Editing a nanobody against a RelE/StbE family toxin

The starting design is a 122-residue nanobody whose CDR loops rest against helices and a strand near the N-terminus of its target, a RelE/StbE family addiction module toxin from Lactobacillales. All structures and binding outcomes here are computed, not measured in an assay.

Target sequence: MNKPEFDWGVEFQSYLDSLNEKDLAKFLAVIQRIEVSGIQDSIRKERVKRLEKDLYEIRAQTNEHWLRGCYFQLRGNQYYITHGFSKKSNQTPEKRNSTSKNDSQANHRIA

Starting design: QVQLVETGGGLVQPGGSLRLSCTASGYSFIARGMNWVRQAPGKGLEWLSGINGDGSRIYYVDSVKGRFTISRDNAKNTLYLQMNSLQPDDTAVYFCARSRLYRPSEYSLDYWGQGTQVTVSS

Co-folded model of the target and the binder:
Amino acid sequence: MNKPEFDWGVEFQSYLDSLNEKDLAKFLAVIQRIEVSGIQDSIRKERVKRLEKDLYEIRAQTNEHWLRGCYFQLRGNQYYITHGFSKKSNQTPEKRNSTSKNDSQANHRIA
Amino acid sequence: QVQLVETGGGLVQPGGSLRLSCTASGYSFIARGMNWVRQAPGKGLEWLSGINGDGSRIYYVDSVKGRFTISRDNAKNTLYLQMNSLQPDDTAVYFCARSRLYRPSEYSLDYWGQGTQVTVSS
Repeated sequence: MNKPEFDWGVEFQSYLDSLNEKDLAKFLAVIQRIEVSGIQDSIRKERVKRLEKDLYEIRAQTNEHWLRGCYFQLRGNQYYITHGFSKKSNQTPEKRNSTSKNDSQANHRIA
Repeated sequence: QVQLVETGGGLVQPGGSLRLSCTASGYSFIARGMNWVRQAPGKGLEWLSGINGDGSRIYYVDSVKGRFTISRDNAKNTLYLQMNSLQPDDTAVYFCARSRLYRPSEYSLDYWGQGTQVTVSS
């Protein structure tokens, strides 16, 4: 019923700004797909993985990189991406999820 | 270098319409929210509308809802403002401005265009 809505702050924005055009377009497309298809479908299709209770990972990739964004549910259908990272394809991602909740104060000032 | 260039301003009669364009260069356009802000003669800056990177979220101040429509064409790196039912109080310099983040923001705008004059007068 309620589509998930992702938001983020400066840390994840800085990660997006660092991506090349192909990786950026792919990551944004995956986020949009999750918002359209919902969280449960996205878990089944492996766009999202649960890392631990209340902590999840958006998963996208290109031929060159695995792209990851850690997020938690803020409230209702609202979700907050705390940070992201990339790995070359064929590498196991390191854990980058340990402090997401503590840094997650949402800036919801939308005019 | 980030550049934003507005076009489409001009003189129009009350009740008329104009479409403003803002062409962006020097950054990945889809990665940032975009905003329209205006400054009427003798007044401060007034944030009007914002749109996030993929265009899926759009915001307006109440005074322009129903009359103004923000949109973006990410293939052309261009932001638009369609303004209908213009009144003399809409006379202002109109600026496009880039958000620090993917979502638009009234308070965190890091690059601005030069502005384009809109004059609504008989």

Numbering runs sequentially along each chain rather than following an antibody scheme. In the binder's CDR1, I30 lies against target L28, the A31 backbone hydrogen-bonds to target Q13, and R32 forms a salt bridge with target D17. In CDR2, R57 reaches target F6 and E35. In CDR3, L101, Y102 and R103 cover target D7 through V10, Q13 and L28. Each mutant is compared with the parent sequence, the best design so far.

Is R57E an improvement over the parent sequence for binding the target?

Prediction: No, it is a large step backward. Binder R57 forms a salt bridge with target E35 and a hydrogen bond to the backbone of target F6. Glutamate would probably repel E35, although the mutant has no reliable pose in which to check this.

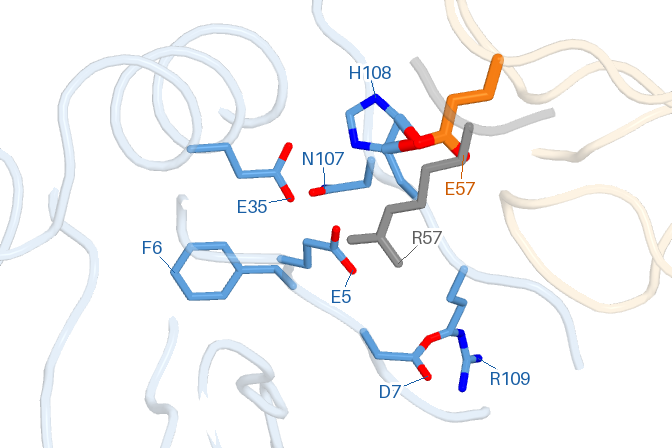
R57E near target E5, F6, D7 and E35, with the old side chain gray, the new one orange and target residues blue. These views use one predicted model apiece and draw its polar contacts as dashes; the discussion ignores those that don't recur across predictions.

Is D54N affinity-enhancing, affinity-reducing or neutral?

Prediction: Affinity-enhancing. In CDR2, aspartate only grazes target Q32, whereas asparagine hydrogen-bonds to it. The amide is similar in size but can donate a hydrogen bond, which plausibly explains the gain. D54N joins the parent sequence.

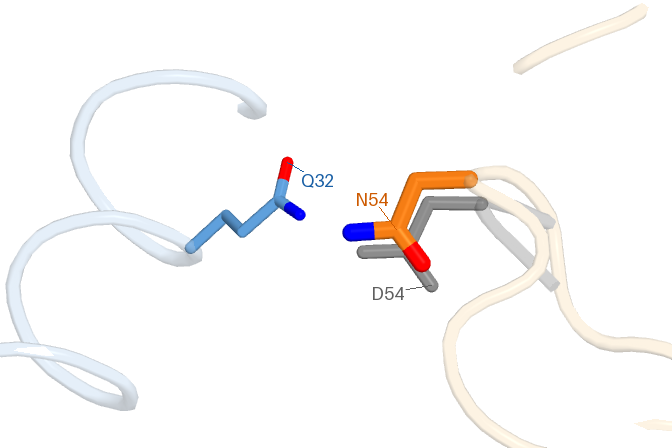
D54N beside target Q32.

Is S28K better, worse or the same as the parent sequence?

Prediction: Better. This CDR1 serine hardly reaches target L19 and L24. Lysine hydrogen-bonds to the target backbone at D17 and L19 and lies along N20, E21 and L24. Its length seems to supply packing while bringing an amino group to the backbone carbonyls. S28K is carried forward alongside D54N.

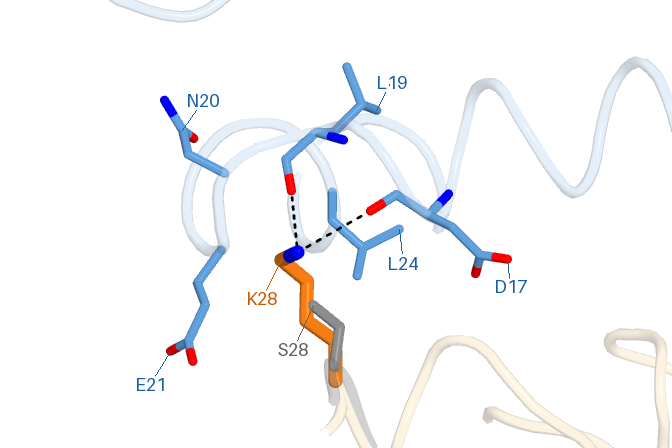
S28K among target D17, L19, N20, E21 and L24.

Does Y102I improve on the parent sequence?

Prediction: No, it is far worse. The CDR3 tyrosine rests against target W8 and L28, and its backbone hydrogen-bonds to target Q13. The mutant cannot be placed with confidence, perhaps because a side chain that branches next to the backbone fits poorly where a flat ring lay.

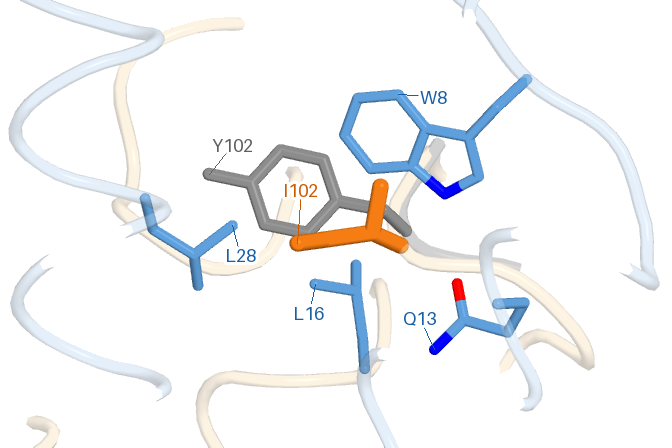
Y102I with target W8, Q13, L16 and L28.

Would K28N be classed as affinity-enhancing, affinity-reducing or neutral?

Prediction: Affinity-reducing. Asparagine still touches target L24 but loses lysine's hydrogen bonds to the target backbone and its packing against N20 and E21. It can donate hydrogen bonds too, but is probably too short to deliver them here.

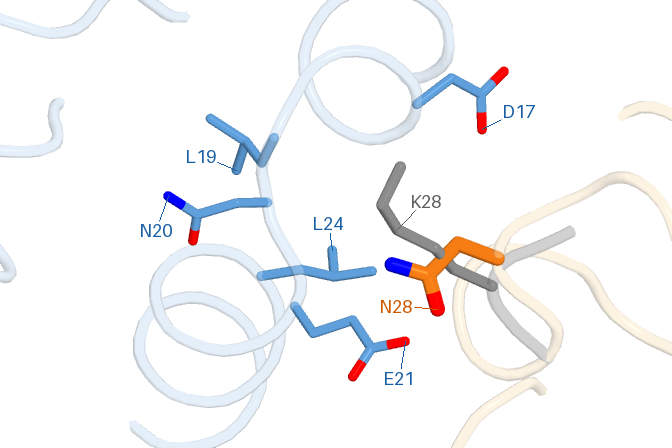
K28N with target D17, L19, N20, E21 and L24.

Does R103D bind better than the parent sequence, worse or the same?

Prediction: Worse. In the parent sequence, this CDR3 arginine leans on target D7. The edit puts a negative charge close to that aspartate, making repulsion the likely cost.

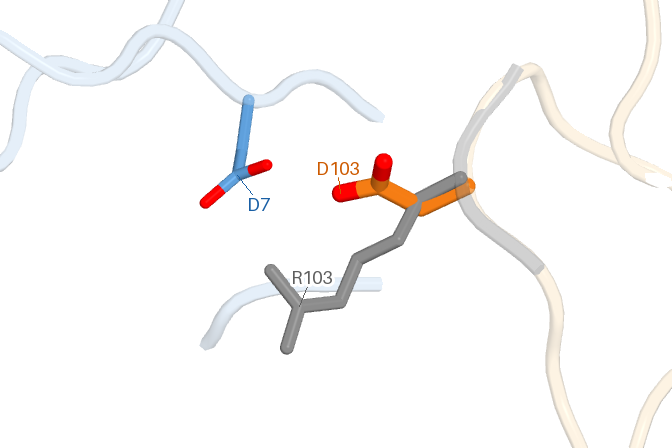
R103D beside target D7.

Is L101I an improvement over the parent sequence?

Prediction: No, it is a step backward. The CDR3 leucine covers target G9, V10 and Q13, while isoleucine keeps only V10 and Q13. The side chains are equal in size and both hydrophobic, so shape is the probable difference.

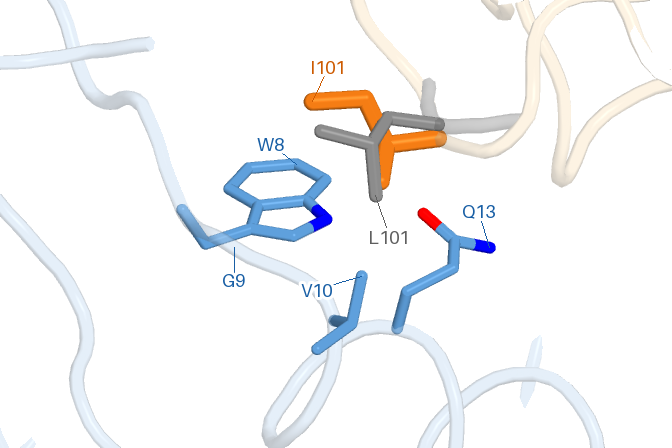
L101I against target W8, G9, V10 and Q13.

Does R57N enhance affinity, reduce it or leave it unchanged?

Prediction: It reduces affinity. In the current parent sequence, binder R57 lies against target E5 and forms salt bridges with E5 and E35. The short, neutral asparagine holds no lasting contact. Binder R32 gains packing against target Q13, apparently too little to compensate.

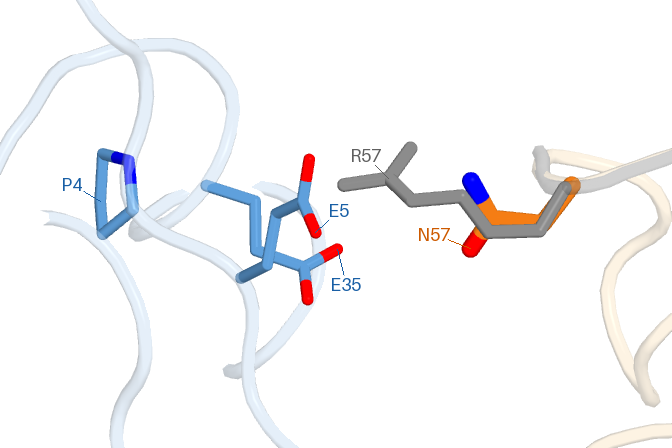
R57N near target P4, E5 and E35.

Is L101G better, worse or the same for binding?

Prediction: Much worse. Glycine gives up leucine's packing against target G9 and V10 and only brushes Q13. Removing the side chain probably leaves this patch uncovered and may also loosen CDR3.

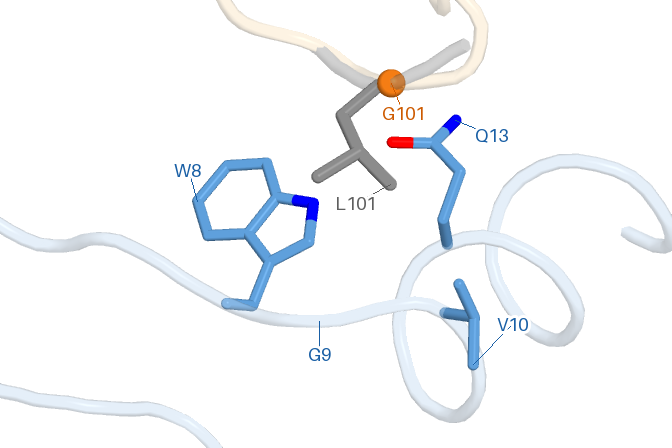
L101G with target W8, G9, V10 and Q13.

Does A31F improve binding over the parent sequence?

Prediction: No, it is a large setback. The CDR1 alanine sits against target L24 while its backbone hydrogen-bonds to target Q13. No dependable pose emerges with phenylalanine, which suggests there is no room for a ring where the chains approach so closely.

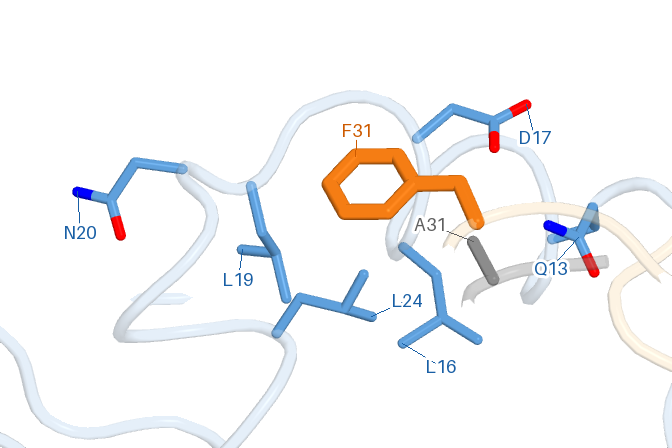
A31F among target Q13, L16, D17 and L24.

Is R57P affinity-enhancing, affinity-reducing or neutral?

Prediction: Strongly affinity-reducing. Proline loses the salt bridges to target E5 and E35 and makes no stable contact of its own. Binder K28 also loses its packing against target N20 and E21, so proline's rigid backbone may disturb how the whole nanobody sits.

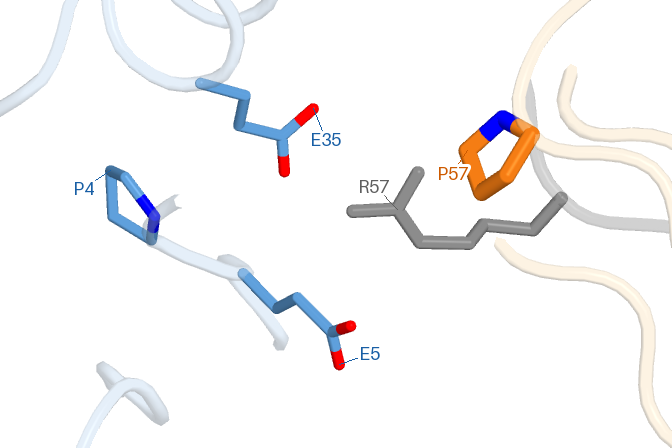
R57P near target P4, E5 and E35.

Compared with the parent sequence, is Y102H better, worse or the same?

Prediction: Worse. Histidine retains tyrosine's packing against target W8 and L28 and the backbone hydrogen bond to target Q13, so the contacts do not explain the decline. A smaller, more polar ring may cover this hydrophobic surface less well.

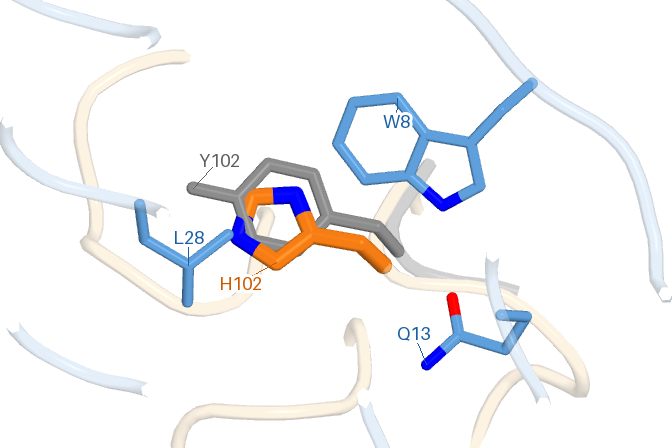
Y102H with target W8, Q13 and L28.

Is K28T an improvement over the parent sequence?

Prediction: No, it falls far behind. Threonine keeps only the contact with target L24, losing lysine's hold on target D17, L19, N20 and E21. Short reach is again a likely cause, though the contacts do not show why the loss is larger than with asparagine.

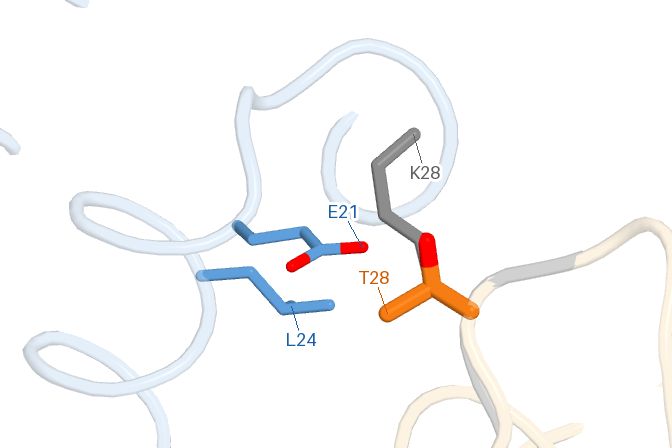
K28T near target E21 and L24, with the old binder laid onto the new pose.

Would K28L count as affinity-enhancing, affinity-reducing or neutral?

Prediction: Affinity-reducing. Leucine meets target E21 and L24, but misses N20 and cannot hydrogen-bond through its side chain to the backbone of D17 and L19. Hydrocarbon packing appears to supply only part of what lysine offers.

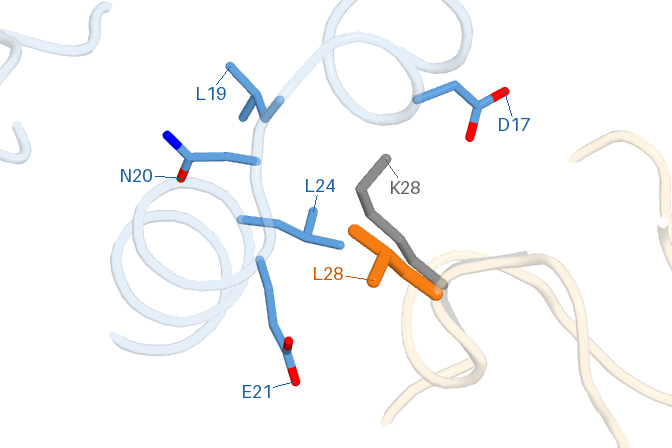
K28L with target D17, L19, N20, E21 and L24.

Does R57H bind better than the parent sequence, worse or the same?

Prediction: Worse. Histidine stays against target E5, but the salt bridges to E5 and E35 are gone. Being shorter and mostly uncharged, it presumably suits this acidic patch less well than arginine.

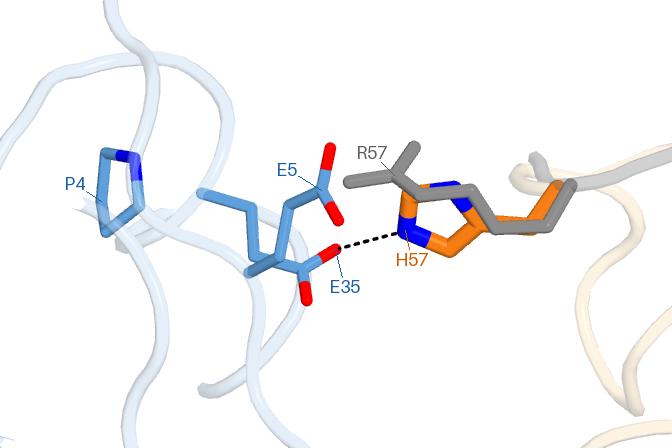
R57H near target P4, E5 and E35.

Does Y102E improve on the parent sequence?

Prediction: No, it is a step backward. Glutamate preserves the contacts with target W8, L28 and Q13, while binder I30 newly touches target A25 and binder S56 touches target Q32. The contacts therefore leave the loss unexplained, although placing a charge against hydrophobic side chains may be costly.

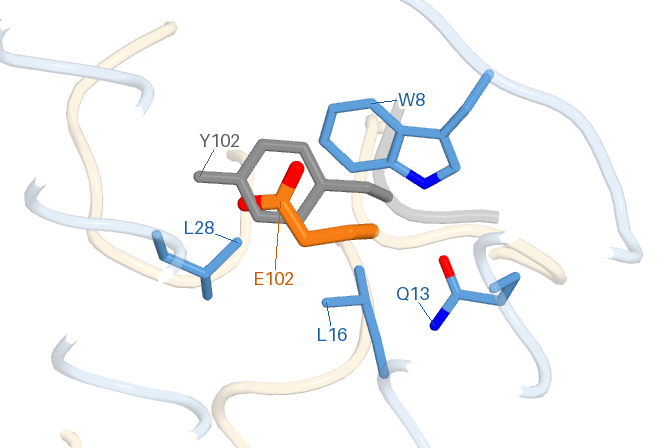
Y102E with target W8, Q13, L16 and L28.

Is I30L affinity-enhancing, affinity-reducing or neutral?

Prediction: Affinity-enhancing. In the parent sequence, this CDR1 isoleucine rests on target L24 and L28. Leucine keeps both and adds target A25. Branching farther from the backbone seems to fit the face of this helix more closely. I30L is kept.

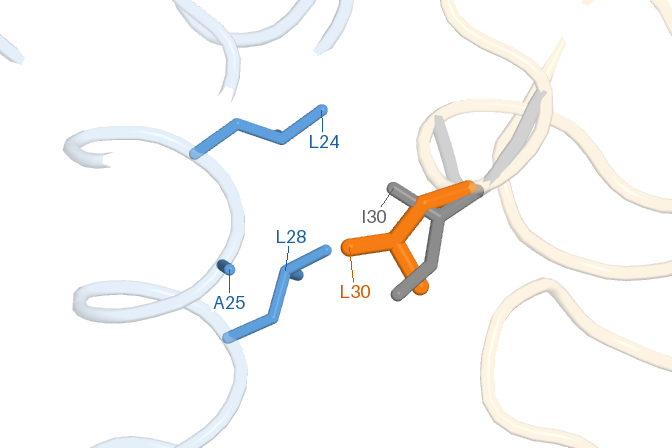
I30L against target L24, A25 and L28, with the old binder laid onto the new pose.

The best design overall is S28K/I30L/D54N. It is predicted to bind far better than the starting design, and its interface is modelled with confidence.

Final design: QVQLVETGGGLVQPGGSLRLSCTASGYKFLARGMNWVRQAPGKGLEWLSGINGNGSRIYYVDSVKGRFTISRDNAKNTLYLQMNSLQPDDTAVYFCARSRLYRPSEYSLDYWGQGTQVTVSS

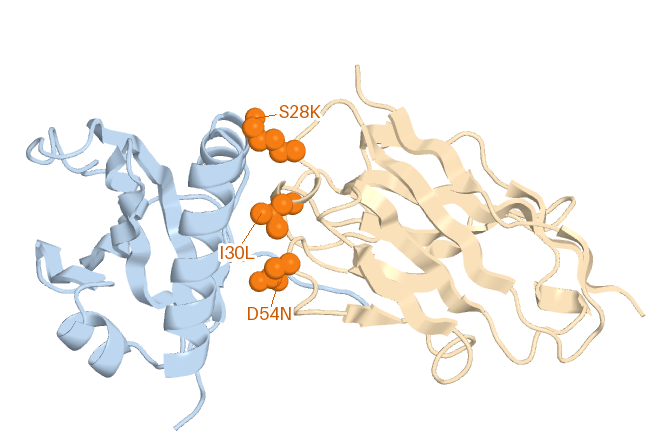
The final complex, with the target pale blue, the binder pale orange and the S28K/I30L/D54N side chains as orange spheres.

What does this target want from a binder?

The predictions favor long, positively charged side chains facing the target's acids and exposed backbone. Binder R57 pairs with target E35, R103 with target D7 and the unedited R32 with target D17, while binder K28 reaches the backbone of target D17 and L19. At binder position 54, they favor a neutral amide that can hydrogen-bond to target Q32.

On the hydrophobic surfaces, the predictions favor a close match of shape. That means leucine at binder position 30 against target L24, A25 and L28, leucine at 101 over target G9, V10 and Q13, and tyrosine at 102 against target W8 and L28. A small alanine suits binder position 31, whose backbone, like that of 102, hydrogen-bonds to target Q13.

They argue against acids at binder positions 57 and 103, shorter neutral residues at 28 and 57, and especially threonine at 28 or proline at 57. They also disfavor a bulky ring at 31, glycine or isoleucine at 101, and isoleucine, histidine or glutamate in place of the tyrosine at 102.